# Nanobody mutations against a glyoxalase family protein

The target is a glyoxalase family protein from Limimaricola.

Target sequence: MPVPIFRIFDEALARSFYIDFLGFRVKWEHRFAPGRPLYAEIARGGAVLHLTGHNGDASPGAAAYLPVEGLSAFRDALHAKRNPNARPDIETRPWGDEMIVIDPFSNRLRFCEER

Starting nanobody, numbered sequentially along the chain: QVQLVESGGGSVQAGGSLRLSCAASGSISSFNNMGWYRQAPGKQRELVAAIVNGGFILYADFVKGRFTISRDNAKNTVYLQMNSLKPEDTAVYYCKALKIDLDGPDGYSEYWGQGTQVTVSS

This is the structural model for those sequences.
């Protein structure tokens, strides 16, 4: 199963967005030496991502297509966090319902509940 | 050459309010992220609040609804409204801007202001 690798530029913003807002959990974290950029695996449900602060591991502005179940419940959970500028919505596509969320670094998460 | 200048710091009593401003020398719509960080003596710099891609707003947990970040593109300024201040909020507050620059060797540029002192007394 491929695991997308997303470039990040600010570890605090990444944690606030992926962990605190989206509800991903940190599976493991790694630094090659103290002070070196973070490399982490995060997961939520069946979705697994890697986040990298290392130049060259990934281009900024990547996208990942993330099949999910319970997309409406997920959207509702995000809306319930009462962040007035963080109300992503679901759009109908020929292949299913899709919610696109853009992270602080222009990476796109395309959460899709397929029909 | 981008310059960020903070203002609005000062001393207040606990429970008081301050409004910090960060004026940019260029259009703030060109930045992917703008935000506020703080550093108290002997501590590491920490996120307070940020406006990121698409106008999405992130707050640190310790804010607990007391602070509000906003921006005014016409004035090229980002604000931090700080209410219900506590002595624990005493720190130097820094404005940060980040621009993703795919043509650059590191893929991004970041800019920091000089900082503005906030002191909250009991």
């Amino acid at each position: 199963m491929p695991v997308p690798i997303f470039r990040i530029f600010d570890e605090a913003l990444a944690r606030s967005f992926y962990i605190d807002f989206l509800g991903f959990r940190v599976k493991w974290e790694h630094r090659f030496a103290p002070g070196r950029p973070l490399y982490a695996e995060i997961a939520r449900g069946g979705a697994v991502l890697h986040l990298t602060g290392h130049n060259g591991d990934a281009s900024p502005g990547a996208a990942a297509y993330l099949p999910v179940e319970g997309l409406s419940a997920f959207r509702d959970a995000l809306h319930a966090k009462r962040n007035p500028n963080a109300r992503p919505d679901i759009e109908t596509r020929p292949w299913g319902d899709e919610m696109i969320v853009i992270d602080p670094f222009s990476n796109r998460l395309r959460f899709c509940e397929e029909r | 050459q981008v310059q960020l200048v903070e203002s609005g710091g000062g001393s207040v009593q606990a429970g008081g309010s301050l409004r910090l401003s960060c004026a940019a020398s260029g259009s703030i719509s060109s930045f992917n992220n703008m935000g506020w960080y703080r550093q108290a003596p002997g501590k590491q710099r920490e996120l307070v609040a940020a406006i990121v891609n698409g106008g999405f707003i992130l707050y640190a947990d310790f804010v607990k609804g007391r602070f509000t970040i906003s921006r005014d593109n016409a004035k090229n300024t980002v604000y931090l409204q700080m209410n219900s201040l506590k002595p624990e909020d005493t720190a130097v507050y820094y404005c940060k801007a980040l621009k993703i620059d795919l043509d650059g060797p590191d893929g991004y540029s970041e800019y920091w202001g000089q900082g503005t002192q906030v002191t909250v007394s009991s």

All structures and outcomes here are model predictions, not experimental results.

## Round 1: V52L+Y108A

Q: Is V52L+Y108A predicted to give a better, worse or equivalent binder?

A: A better one, which becomes the parent sequence. In CDR2, V52 touches target L13 and P104, while leucine keeps only P104. In CDR3, alanine retains Y108's contact with target F9. Binder L98 gains target F105, and binder N53 loses a hydrogen bond. Neither mutation can be credited alone.

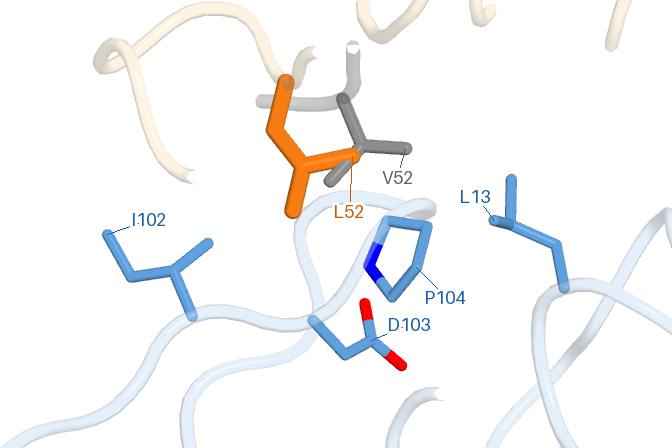
V52L near target L13, I102, D103 and P104, with the old side chain gray, the new one orange and target residues blue. Each close-up shows one of several predicted models, with close polar atoms joined by dashes; the text counts only contacts that most of the models share.

## Round 2: I100V

Q: Is the I100V variant a stronger or weaker predicted binder than the parent sequence?

A: Neither, so the parent stays. This CDR3 isoleucine rests against target loop residues F9 and P60. Valine keeps both and adds F105, suggesting that a smaller branched hydrophobe serves equally well.

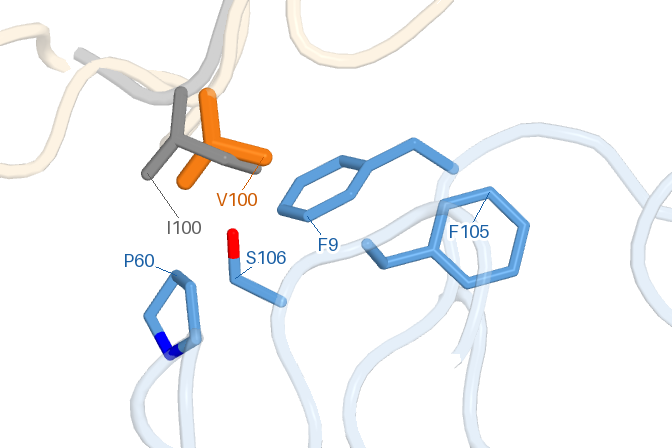
I100V near target F9, P60 and F105.

## Round 3: L58N

Q: True or false: L58N is predicted to bind less tightly than the parent sequence.

A: True, far less tightly, and it is dropped. In CDR2, L58 lies against F17 on a target helix. Asparagine instead touches target L13 and S16, hydrogen-bonding to the latter. That bond probably cannot repay the lost hydrophobic contact.

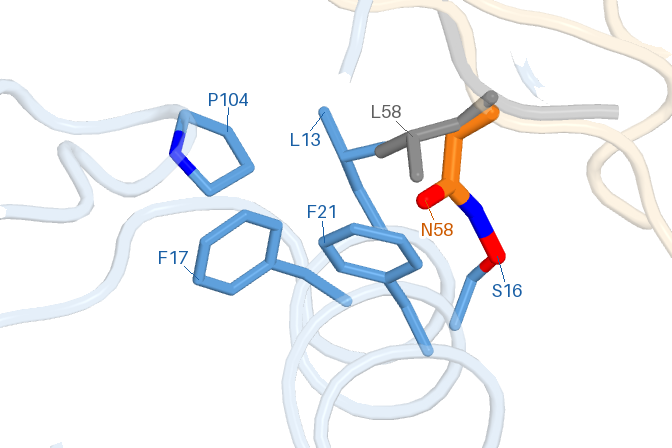
L58N near target L13, S16 and F17.

## Round 4: P105N

Q: True or false: P105N changes predicted binding very little.

A: True, and the parent stays. The backbone of CDR3's P105 hydrogen-bonds to target N55, whereas asparagine makes no lasting contact. Binder L102 and D106 gain target S106 and P60 respectively, perhaps compensating.

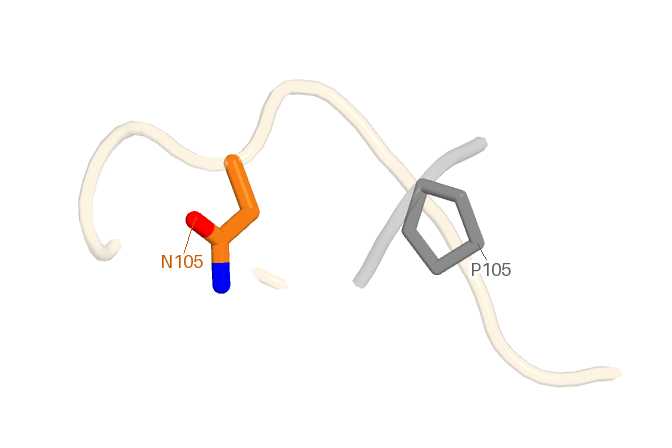
P105N, with the old binder laid onto the new pose and no target residue close enough to draw.

## Round 5: Y59N

Q: Could Y59N give the binder a tighter predicted hold?

A: No, the hold stays similar, and Y59 remains. At this CDR2 position, both tyrosine and asparagine only graze target S16, so the ring apparently contributes little.

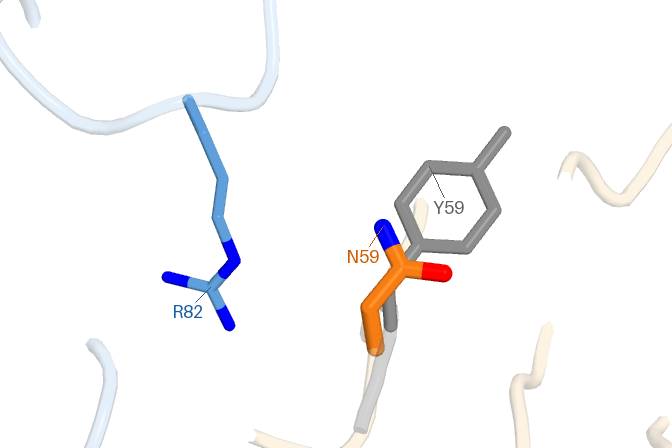
Y59N near target R82.

## Round 6: I100P

Q: What is I100P likely to do to predicted binding?

A: Diminish it greatly, so I100 remains. Proline loses isoleucine's contacts with target F9 and P60. Since valine is tolerated, proline's short reach or constrained backbone may be responsible.

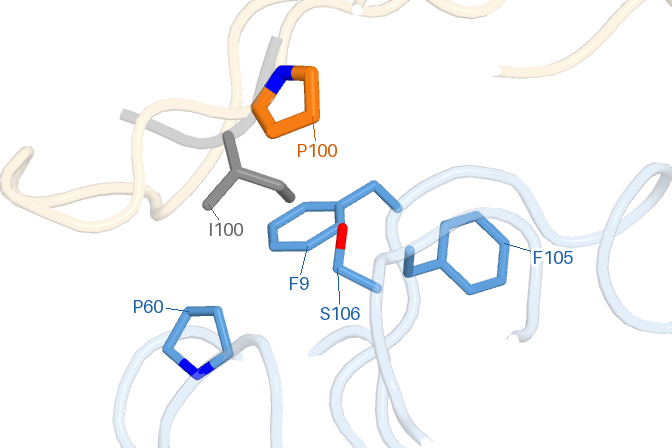
I100P near target F9, P60 and F105.

## Round 7: L98I

Q: Is L98I predicted to give a better, worse or equivalent binder?

A: An equivalent one, and it is not kept. In CDR3, L98 touches target F9 and F105, while isoleucine touches F9 and D10. Either hydrophobe seems adequate against the F9 ring.

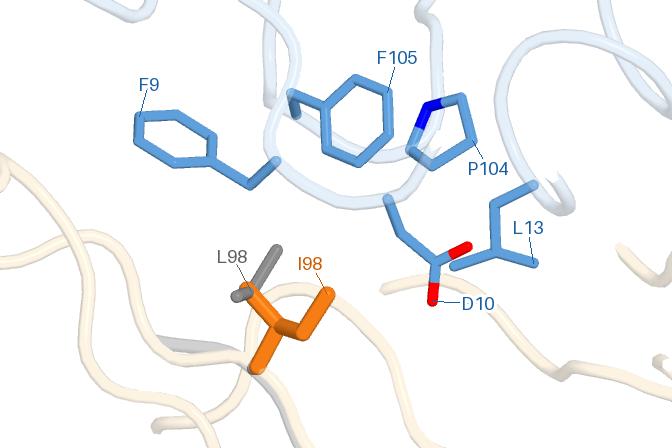
L98I near target F9, D10 and F105.

## Round 8: Y59E

Q: Is the Y59E variant a stronger or weaker predicted binder than the parent sequence?

A: Neither, so the parent stands. Glutamate, like tyrosine, merely brushes target S16, although binder I57 loses contact with target N85. This peripheral position appears to tolerate negative charge.

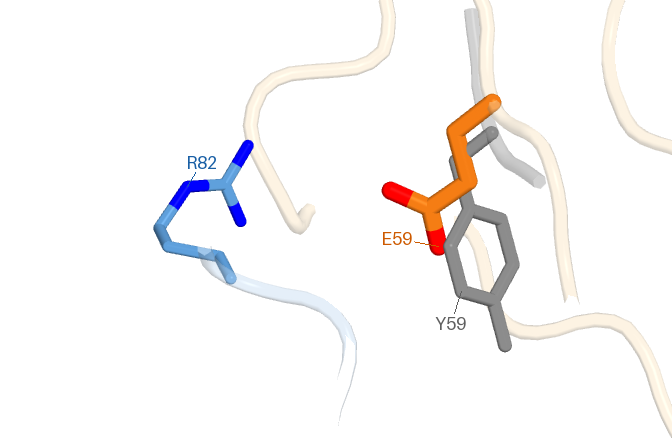
Y59E near target R82.

## Round 9: L102H

Q: True or false: L102H is predicted to bind less tightly than the parent sequence.

A: False; predicted binding is roughly equal, and L102 stays. Both side chains at this CDR3 position meet target P60, a contact that apparently accepts a more polar partner.

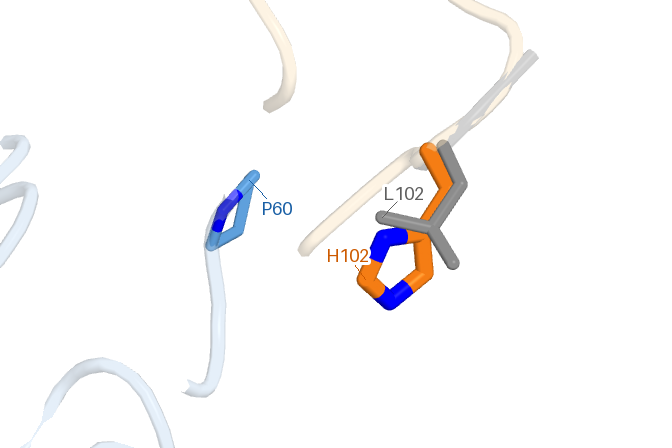
L102H near target P60.

## Round 10: I57T

Q: True or false: I57T changes predicted binding very little.

A: False; predicted binding improves, and I57T joins the parent sequence. In CDR2, I57 touches target N85 and hydrogen-bonds through its backbone to target N83. Threonine keeps both, adding another hydrogen bond to N83 and a backbone-to-backbone bond with N85. Its hydroxyl plausibly suits this polar loop.

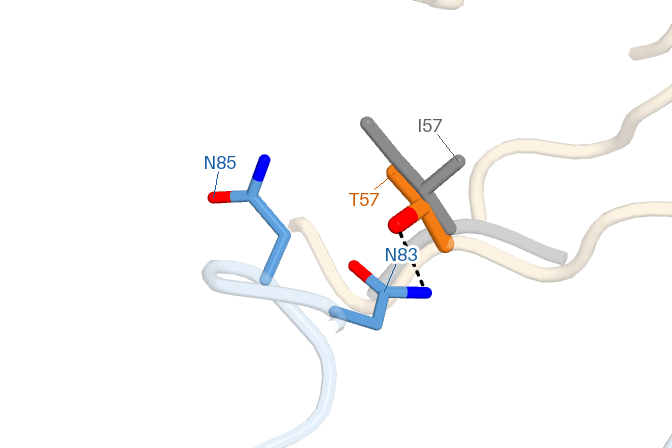
I57T near target N83 and N85.

## Round 11: L52Y

Q: Could L52Y give the binder a tighter predicted hold?

A: Yes, a tighter one, and L52Y is carried forward. Leucine touches only target P104. Tyrosine also covers target strand residues I102 and D103 and hydrogen-bonds to the I102 backbone. Binder N33 and A50 gain target P104 and L13 respectively, while binder L98 loses target F105. A broad ring with a polar tip seems to fit this surface.

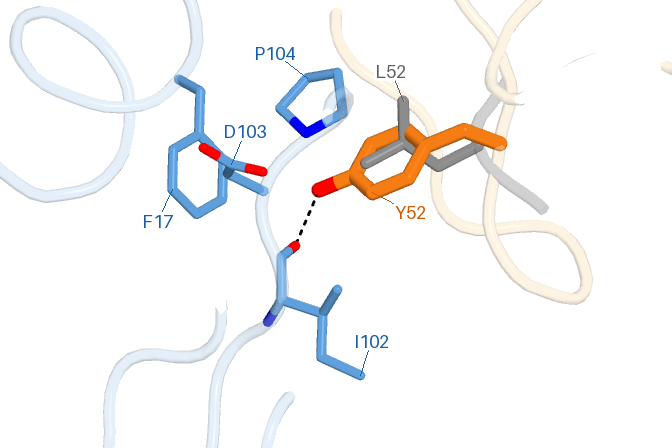
L52Y near target I102, D103 and P104.

## Round 12: K96R

Q: What is K96R likely to do to predicted binding?

A: Diminish it, so K96 stays. This CDR3 lysine forms a salt bridge with target D10. Arginine keeps the bridge and also presses against D10, so the contacts do not explain the decline.

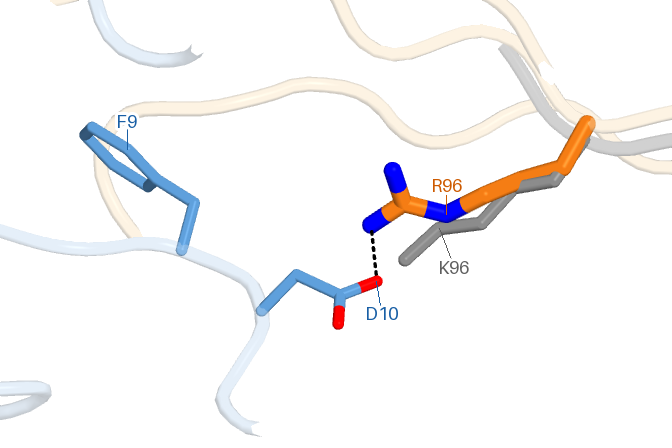
K96R near target F9 and D10.

## Round 13: Y52G

Q: Is Y52G predicted to give a better, worse or equivalent binder?

A: A far worse one, and it is discarded. Glycine loses all of tyrosine's contacts with target I102, D103 and P104. Binder N33 also loses packing against target L13 and P104, and binder T57 its backbone bond with target N85. The ring may therefore help seat other binder residues.

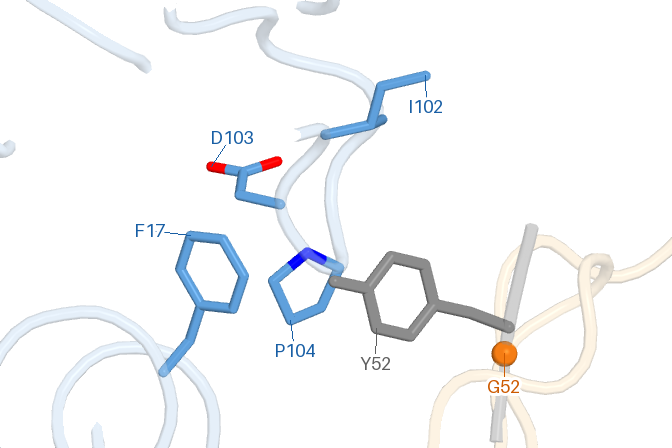
Y52G near target I102, D103 and P104.

## Round 14: Y52I+K96H

Q: Is the Y52I+K96H variant a stronger or weaker predicted binder than the parent sequence?

A: A much weaker one, so the parent stays. Isoleucine touches target F17 and P104 but gives up tyrosine's contacts with I102 and D103, including the hydrogen bond. Histidine, usually uncharged, only skims target D10, losing lysine's salt bridge. This round cannot separate the two effects.

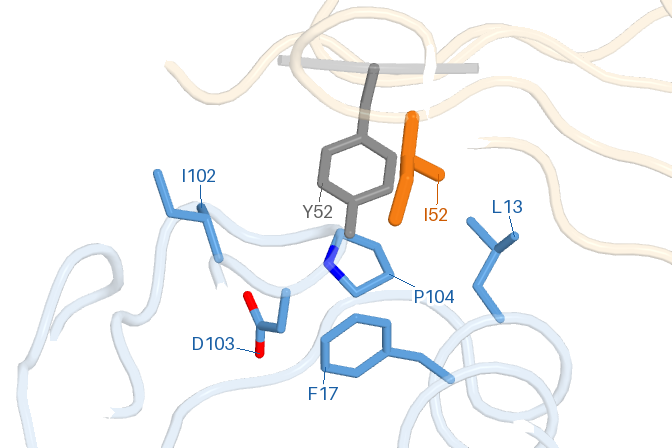
Y52I, from the double mutant, near target F17, I102, D103 and P104.

## Round 15: L98D

Q: True or false: L98D is predicted to bind less tightly than the parent sequence.

A: True, far less tightly, and L98 remains. Aspartate abandons leucine's contact with target F9 and puts a negative charge near target D10. Repulsion and lost hydrophobic contact probably both contribute.

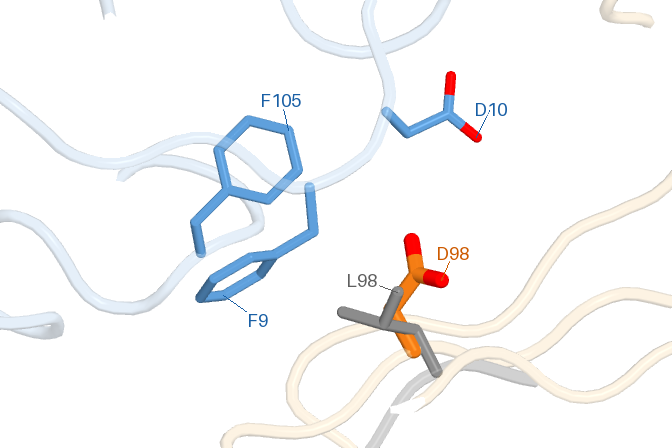
L98D near target F9, D10 and F105.

## Round 16: F56I+K99R

Q: True or false: F56I+K99R changes predicted binding very little.

A: False; predicted binding deteriorates, and neither mutation is kept. In CDR2, F56 touches target F21 and A86, but isoleucine reaches only A86. At CDR3 position 99, neither lysine nor arginine consistently meets the target. Losing the aromatic contact is a plausible cause, though it is not tested alone.

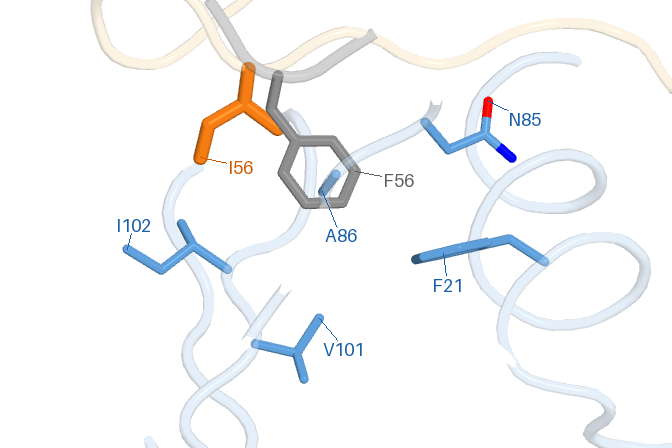
F56I, from the double mutant, near target F21, N85 and A86.

## Round 17: F56K+G107Y

Q: Could F56K+G107Y give the binder a tighter predicted hold?

A: No, a looser one, so the parent stands. Lysine touches target N85 and A86 but loses phenylalanine's contact with F21. In CDR3, G107 grazes target F9 and N55, whereas tyrosine rests against F9 and P60. Binder Y52 loses packing with target I102, and binder T57 its backbone bond to target N83. Either mutation could be responsible.

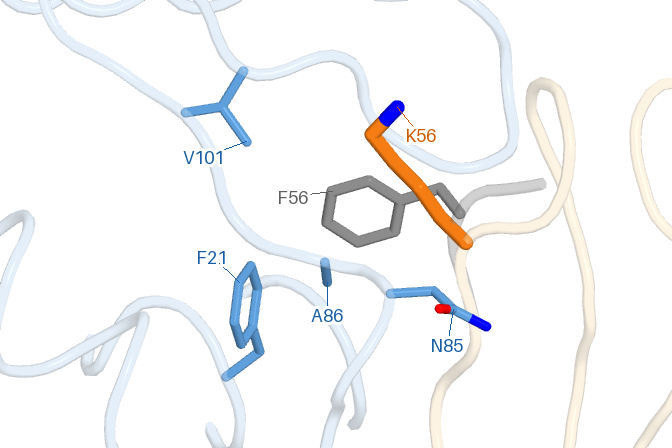
F56K, from the double mutant, near target F21, N85 and A86.

## Round 18: Y52I

Q: What is Y52I likely to do to predicted binding?

A: Diminish it sharply, so Y52 stays. Isoleucine again meets target F17 and P104 while losing I102, D103 and the hydrogen bond. This mutation alone could account for round 14's large drop, leaving the effect of K96H unknown. Hydrophobicity apparently cannot replace tyrosine's reach and hydroxyl.

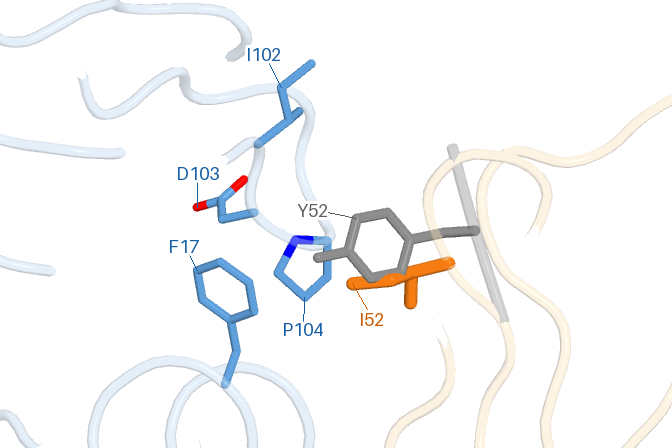
Y52I near target F17, I102, D103 and P104.

## Round 19: L102G

Q: Is L102G predicted to give a better, worse or equivalent binder?

A: An equivalent one, and it is not kept. Leucine rests on target P60, while glycine only brushes F9 and P60. Binder D103 picks up target P60, possibly compensating. As with histidine, the leucine side chain appears dispensable.

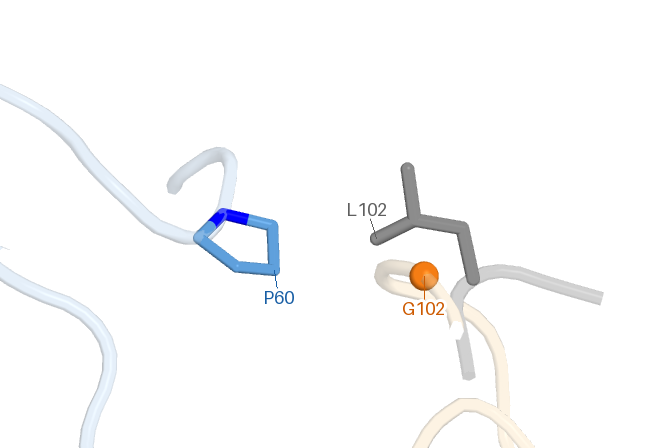
L102G near target P60.

## The final design

The best design is the round 11 variant, which differs from the start by V52Y+I57T+Y108A. It is predicted to bind far better than the starting nanobody, and its modelled interface is confident.

Final sequence: QVQLVESGGGSVQAGGSLRLSCAASGSISSFNNMGWYRQAPGKQRELVAAIYNGGFTLYADFVKGRFTISRDNAKNTVYLQMNSLKPEDTAVYYCKALKIDLDGPDGASEYWGQGTQVTVSS

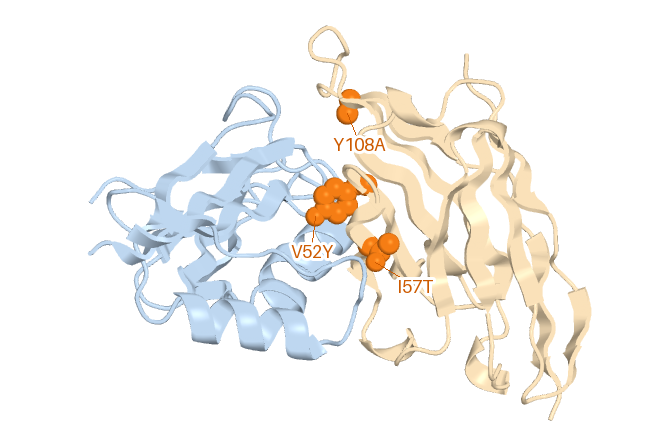
The final complex, with the target pale blue, the binder pale orange and the side chains that differ from the start as orange spheres.

## What the target wants from a binder

In CDR2, the predictions favor tyrosine at binder position 52, covering target I102 to P104 and bonding to the I102 backbone. They favor threonine at 57 for hydrogen bonds with target N83 and N85, and leucine at 58 against target F17 and F21. Phenylalanine at 56, facing target F21, also looks worth keeping, although that evidence comes only from double mutants.

In CDR3, they favor lysine at 96 opposite target D10, leucine or isoleucine at 98, and isoleucine or valine at 100, the last two positions covering target F9. Binder positions 59, 102 and 105 tolerate the substitutions tried.

The predictions argue most strongly against glycine or isoleucine at binder position 52, asparagine at 58, aspartate at 98 and proline at 100. Arginine at 96 is also disfavored, even though it preserves the charge.